# Side-chain changes in a nanobody against a DNA-binding phage protein

The target was a DNA-binding phage protein from bacteria, possibly a single domain of it.

Target sequence: MALTVDYRETIANRIQNDPAFARALLDEATSMLLNGETEAARLLMRDLTHGLMGFEGLSKATGTPSKSLHRMLSKAGNPGMDALGAIFRQLTRAVLDAPAAVAHVQPAEALSA

Starting nanobody (VHH): QLQLVETGGGLVKPGGSLRLSCVVSGFTLSRFIMAWVRQAPGKELEWVSSINAFLGLTYYEDSVKGRFTISTDNAKNTLYLQMSSLKPEDTAVYYCARESFYEDGYDYWGQGTQVTVSS

This is the structural model for those sequences.
Amino acid sequence: MALTVDYRETIANRIQNDPAFARALLDEATSMLLNGETEAARLLMRDLTHGLMGFEGLSKATGTPSKSLHRMLSKAGNPGMDALGAIFRQLTRAVLDAPAAVAHVQPAEALSA
Amino acid sequence: QLQLVETGGGLVKPGGSLRLSCVVSGFTLSRFIMAWVRQAPGKELEWVSSINAFLGLTYYEDSVKGRFTISTDNAKNTLYLQMSSLKPEDTAVYYCARESFYEDGYDYWGQGTQVTVSS
């Protein structure tokens, strides 16, 4: 009965399977933050985390407990500037460094469909 | 329906090696973040390692880094944990789990496989 979660699963799956979409969402989160839409930015960063490294992966990369990261990126979250920067750094690295199927085999070979 | 089945546990001496397998059916494992999570006797669940196989991202808990390797065989829809230089503190039931998109934690678990490291 997880009816309200279907669209987020779709977003996370698309982040996982579409590097250009993941990049666009990261840019959008950045824009939201700069425009003062901080709640929307945090929730988008949460979706990016689920589609990229996951919260345990983010926890390992930032040195911050996963429960704390979940709270920070929640609707009611209030991460400090250093924490927010660390999270953004890891999301950016995941998007830019990922050998996504298309980017990894772009010339002649695609990952199987 | 959805099923995760771990195998490969057993009794091993300190310094030994084991390879755990988790055969997944009902979903394509490379489309999700998969994890190994363990529970030692009387202890809470402890995250061990995670993989995003599609993007090639792997992460490890500090105490196992350099000794454990998480990997997948996507054609067999199977997740692996290669464990080497095993220590008594690695004794636990090891679970294969799928990270939830919606909640903190995992939405599907295997039955677990026992790893015992003892002299």

The site was largely helical, taking in target residues around A12 to N17, H50 to K60, H70 and A94, with loop residues such as T10 and A98 alongside. Numbering is sequential along each chain and follows no antibody scheme.

Each mutant was ranked against the working design, the best one up to that point. All structures and binding effects were computed, not measured.

## F101->L and E103->D

In the binder's CDR3, F101 lay against target E9, A12 and N13, while E103 grazed target H50 and H70. Predicted binding was about the same after both changes, which were not kept. L101 lost the N13 contact but preserved a backbone hydrogen bond to H50, and D103 made one to H70. The ring at 101 therefore seemed dispensable.

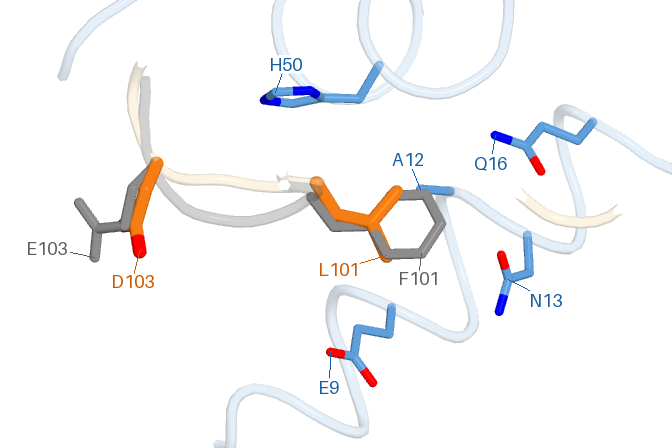
F101->L and E103->D near target E9, A12, N13 and H50, with old side chains gray, new ones orange and target residues blue. Dashes in these pictures mark polar contacts in a single prediction; the discussion ignores those that don't recur across predictions.

## Y59->E and D104->Y

Binder Y59, in CDR2, rested on target M53 and G57, and D104, in CDR3, hydrogen-bonded to target H70. The pair left predicted binding essentially unchanged, so the starting design stayed. E59 touched only G57, while Y104 bonded to target S66 and lay against K67 and H70. A gain may have offset a loss.

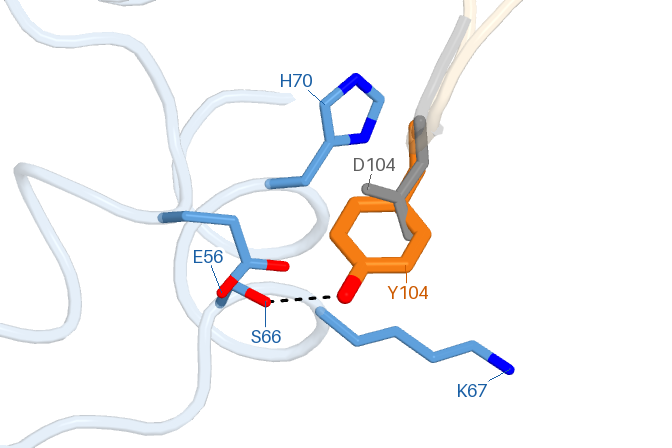
D104->Y beside target S66, K67 and H70.

## L57->I and S100->N

L57 in CDR2 lightly touched target L52, M53 and A94, and the backbone of S100 in CDR3 bonded to target H50. This mutant was predicted to bind more weakly. It could not be placed reliably on the target, so no contacts explained the decline.

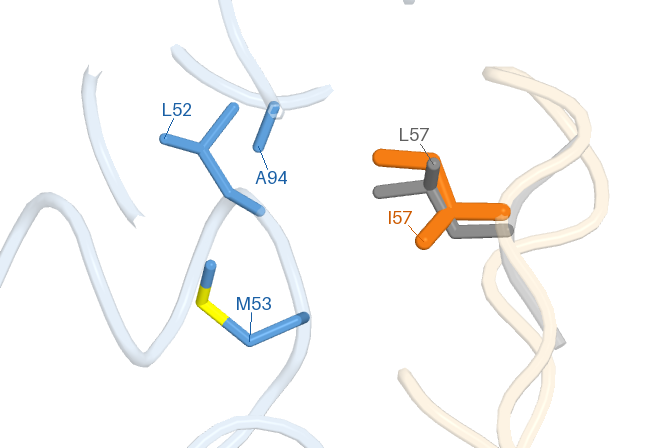
L57->I near target L52, M53 and A94.

## N52->E and F54->L

Within CDR2, N52 hydrogen-bonded to the target backbone at G51 and L52, and F54 leaned on target Q16, N17 and A101. Weaker binding was predicted, with an uncertain pose. A glutamate side chain cannot normally donate hydrogen bonds as asparagine does, which may have mattered, although neither change was tested alone.

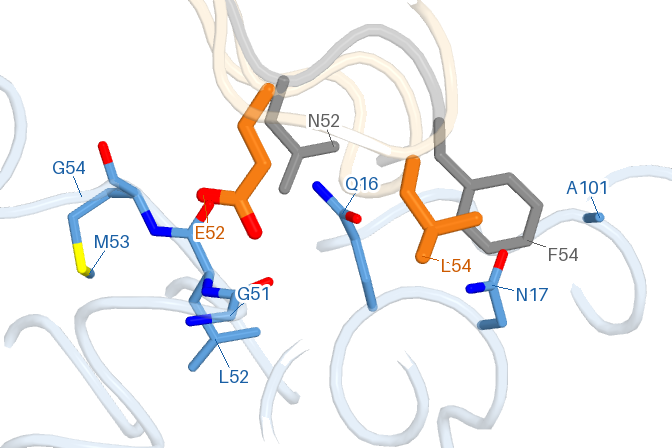
N52->E and F54->L, laid onto the earlier design's pose, near target Q16, N17, G51 and L52.

## F54->K

This change replaced the CDR2 ring beside target Q16, N17 and A101 with a flexible, charged side chain. The mutant was predicted to bind more tightly and became the working design. K54 still touched Q16 and added a hydrogen bond to N17. These two target amides probably suited a polar partner better than a ring that offered mainly packing.

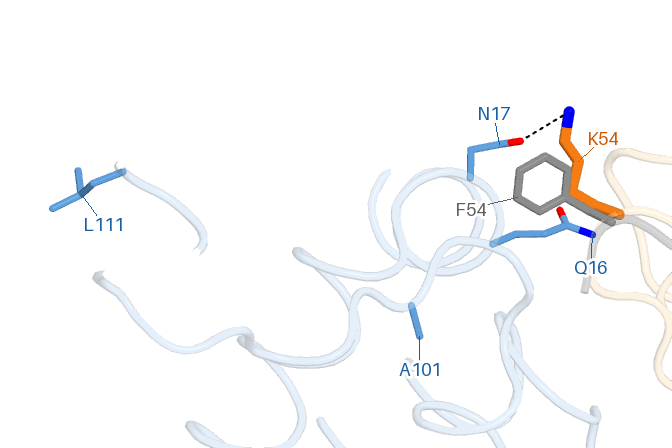
F54->K beside target Q16, N17 and A101.

## N52->I and Y59->G

Binder N52 bonded to the backbone of target G51 and L52, while binder Y59 now covered target M53, G57 and K60. With both CDR2 residues replaced, the nanobody was predicted to bind far more weakly. No dependable pose emerged. Losing the amide's hydrogen bonds, the ring's packing or both could have been responsible.

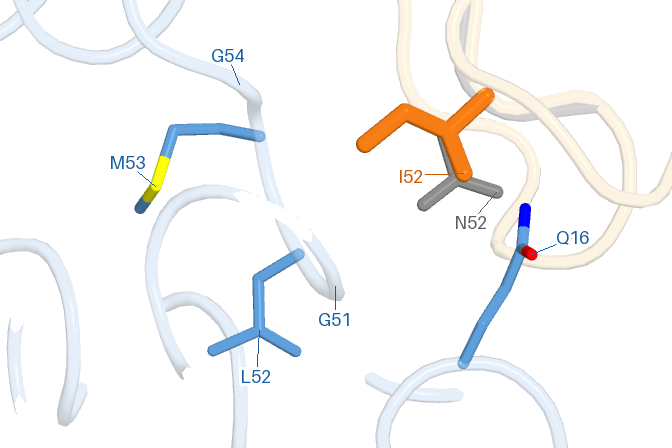
N52->I, laid onto the earlier design's pose, near target G51, L52 and M53.

## K54->N and L57->F

In CDR2, K54 touched target Q16 and bonded to N17, and L57 rested on target L52 alone. Tighter binding was predicted, and both changes were carried forward. N54 bonded to N17 and the backbone of Q16, while F57 reached from L52 to target A94 and D97. The larger ring plausibly filled this patch better, but the gain could not be divided between the changes.

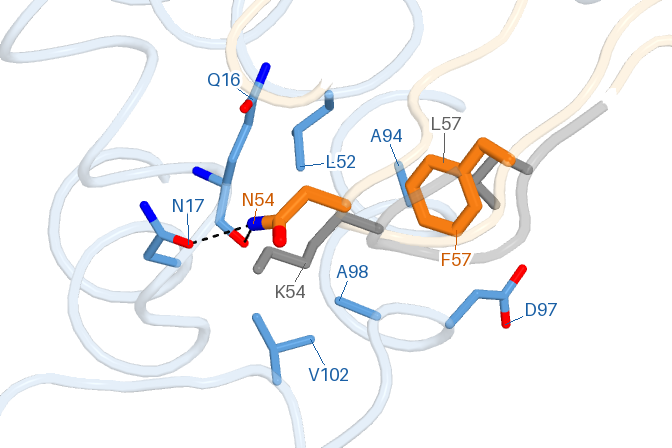
K54->N and L57->F with target Q16, N17, L52, A94 and D97.

## F101->N and Y102->Q

In CDR3, F101 contacted target E9, A12 and H50 and made backbone hydrogen bonds to R8 and H50. Its neighbour Y102 lay on target V5 and R8. Exchanging both rings for amides gave a mutant predicted to bind more tightly, which became the working design.

N101 hydrogen-bonded to target T10 and N13 while staying against A12 and H50, whereas Q102 hardly met the target. Elsewhere, binder N52 and the backbone of binder S30 gained bonds to target Q16. Smaller polar residues may have let the loops settle more favorably.

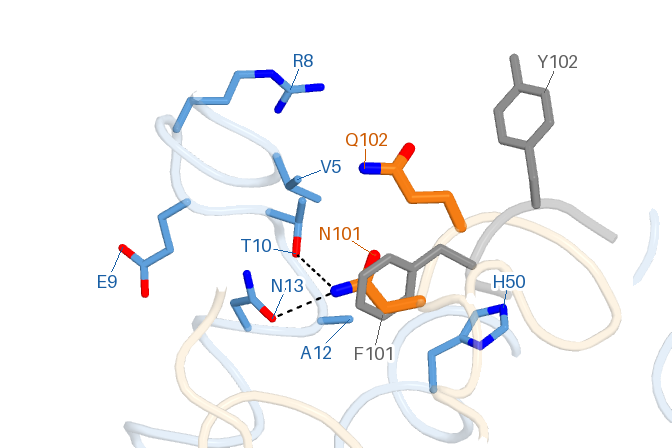
F101->N and Y102->Q among target R8, T10, A12, N13 and H50.

## F57->Y and Q102->Y

Binder F57 sat against target L52, A94, D97 and A98, and binder Q102 brushed target R8, T10 and H50. The two tyrosines made predicted binding much weaker. Y57 bonded to the backbone of A94 and A98 but left L52 and D97, while Y102 touched R8 and bonded to the backbone of target E9. Binder S30 and N52 both lost their bonds to target Q16. The new hydrogen bonds apparently did not repay those losses.

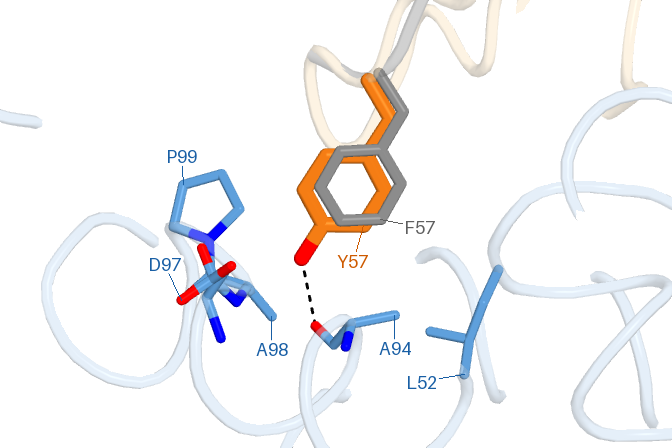
F57->Y near target L52, A94, D97 and A98.

## Q102->Y

Here the only residue changed was CDR3's Q102, which skimmed target R8, T10 and H50. The mutant was predicted to bind more weakly. Y102 packed against R8 and T10, but binder N52 lost its bond to target Q16. Extra bulk in CDR3 may thus have disturbed the fit of CDR2.

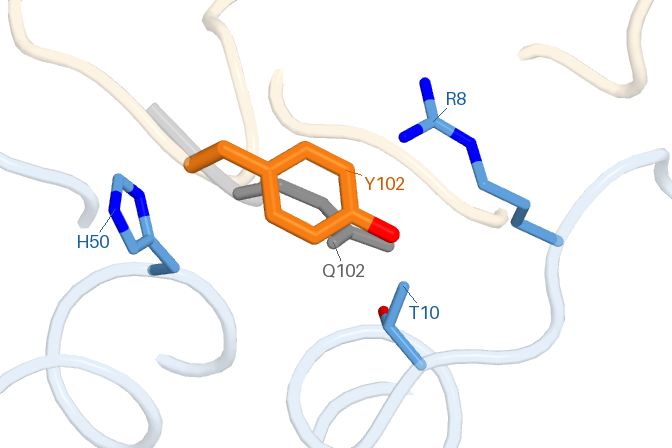
Q102->Y beside target R8, T10 and H50.

## I33->N and L55->H

I33 in CDR1 touched target M53, and L55 in CDR2 nestled among target Q16, L52 and P99. Predicted binding weakened sharply. Without a trustworthy pose the cause stayed open, though both changes put polar groups where nonpolar side chains had met largely nonpolar partners.

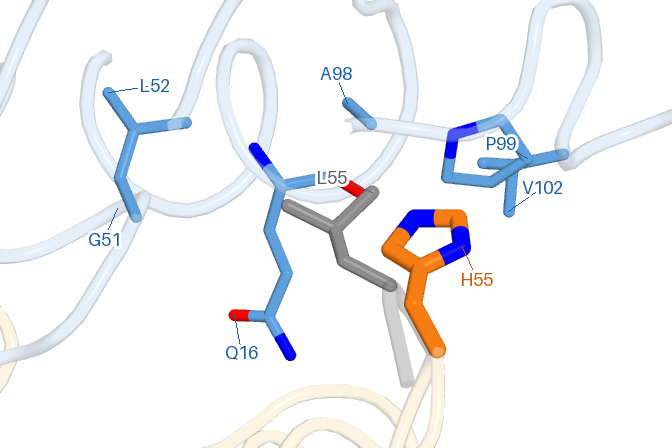
L55->H, laid onto the earlier design's pose, near target Q16, L52 and P99.

## S30->W and E99->Q

The backbone of S30 in CDR1 bonded to target Q16. E99 in CDR3 lay on target G54 and bonded to the backbone of F55. This mutant was predicted to bind far more weakly. W30 scarcely reached the target, although Q99 kept the glutamate's contacts and added a bond to target H50. Bonds from binder N52 to target Q16 and from binder D104 to target H70 disappeared. Either the added bulk or the lost charge could have been the cause.

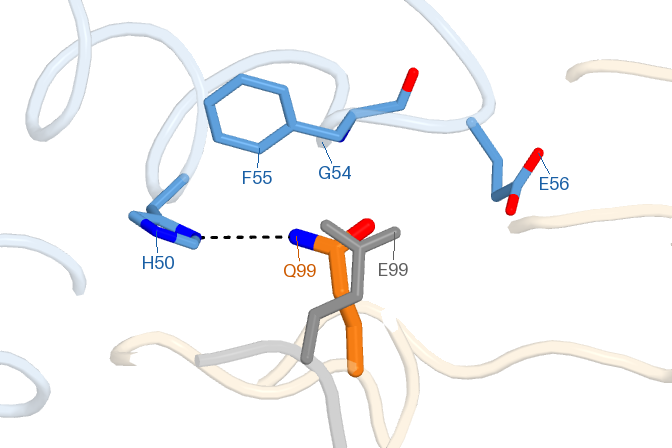
E99->Q with target H50, G54 and F55.

## N54->K and F57->Y

In CDR2, N54 bonded to target N17 and touched V102, while F57 covered target L52, A94, D97 and A98. The prediction for this pair was weaker binding. K54 touched target Q16 and N17 without a hydrogen bond, and binder L55 lost contact with target P99. Y57 again bonded to the target backbone while leaving L52, hinting that nonpolar packing mattered more there.

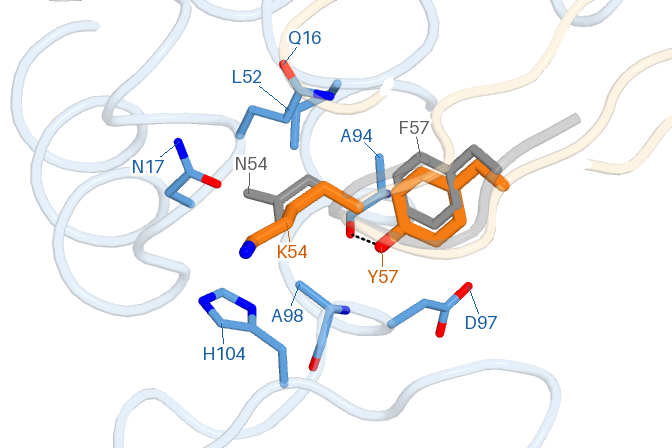
N54->K and F57->Y near target Q16, N17, L52, A94 and A98.

## E99->G

Glycine removed the CDR3 side chain that rested on target G54 and bonded to the backbone of F55. On its own, this made predicted binding far weaker. G99 had no lasting target contact, and binder N52 lost its bond to target Q16. The glutamate probably anchored the loop by accepting a hydrogen bond from the target backbone, and glycine's flexibility may have added to the cost.

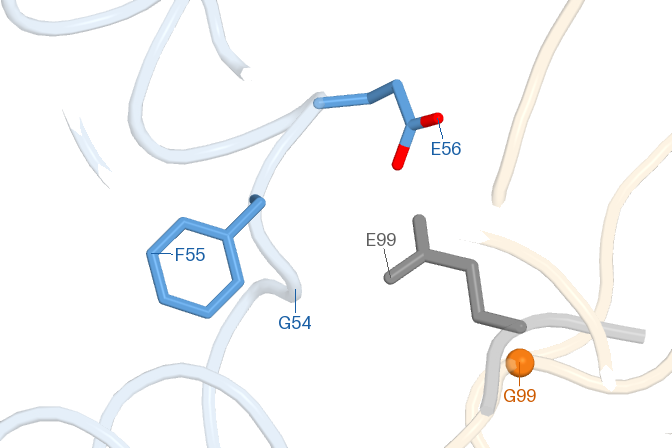
E99->G beside target G54, F55 and E56.

## F57->I

A smaller, branched side chain replaced the CDR2 ring spanning target L52, A94, D97 and A98. The nanobody was predicted to bind much more weakly. I57 reached only L52, and although binder Y59 gained contact with target K60, hydrogen bonds to target Q16 and H70 were lost. Being nonpolar seemed insufficient at this position without the ring's reach.

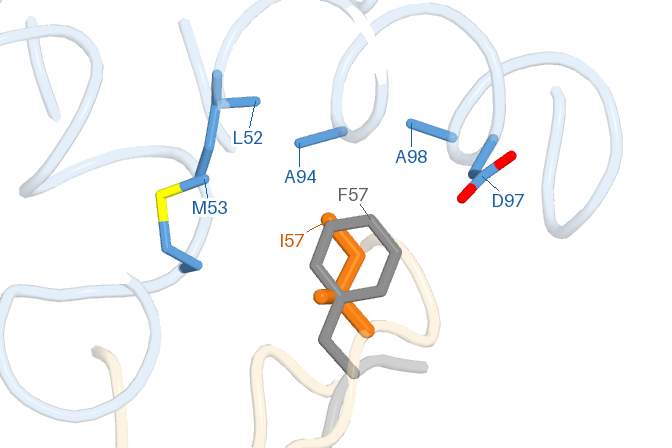
F57->I near target L52, A94, D97 and A98.

## L55->W and E103->G

L55 in CDR2 contacted target Q16, L52 and P99, while E103 in CDR3 only grazed target H50 and H70. Together the changes weakened predicted binding. W55 bonded to the backbone of target I15 and Q16 and extended to P19 and A22, and the G103 backbone bonded to H70. Binder F57 lost contact with target D97, but with so much gained, the contacts did not readily explain the result.

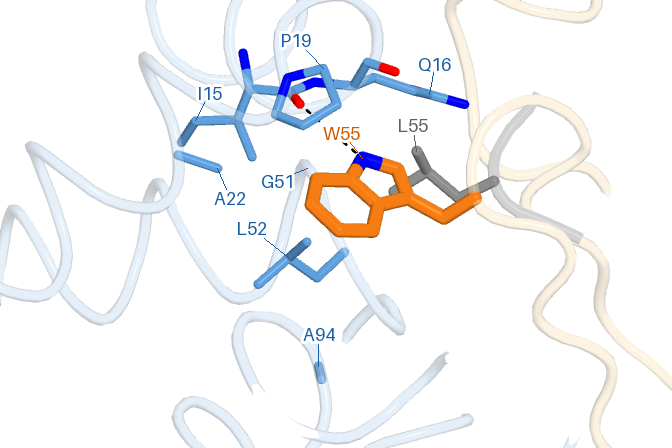
L55->W among target I15, Q16, P19, A22 and L52.

## The best design and what the target wanted

The highest-ranked design carried F54->N, L57->F, F101->N and Y102->Q. It was predicted to bind far more tightly than the start, with moderate confidence in the modelled interface.

Final sequence: QLQLVETGGGLVKPGGSLRLSCVVSGFTLSRFIMAWVRQAPGKELEWVSSINANLGFTYYEDSVKGRFTISTDNAKNTLYLQMSSLKPEDTAVYYCARESNQEDGYDYWGQGTQVTVSS

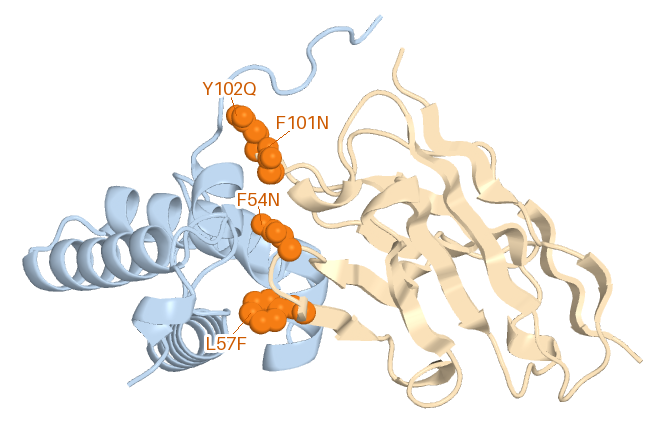
The whole final complex, with the target pale blue, the binder pale orange and side chains that differ from the start as orange spheres.

The predictions favored polar binder residues opposite the target's amides: asparagine or lysine at 54 beside target N17, and asparagine at 101 beside target T10 and N13, the latter tested only alongside glutamine at 102. Single changes most clearly supported binder F57, spanning target L52 to A98, and binder E99, holding the backbone of target F55.

The favored design also kept binder N52 on the backbone of target G51 and L52, binder I33 and Y59 on target M53, and binder L55 on target L52 and P99. Framework W47 lay against target E56 and K60, while binder D62 and R98 formed salt bridges with target K60 and D6, respectively. Those three binder positions were never varied.

The predictions argued against isoleucine at binder position 57, glycine at 99 and tyrosine at 102. Paired changes cautioned, less specifically, against tyrosine at 57, tryptophan at 30 or 55, polar residues at 33 and 55, and replacing N52. Several weaker mutants gained local contacts while losing bonds to target Q16, so the predictions favored side chains that fitted their own patch and left the rest of the interface intact.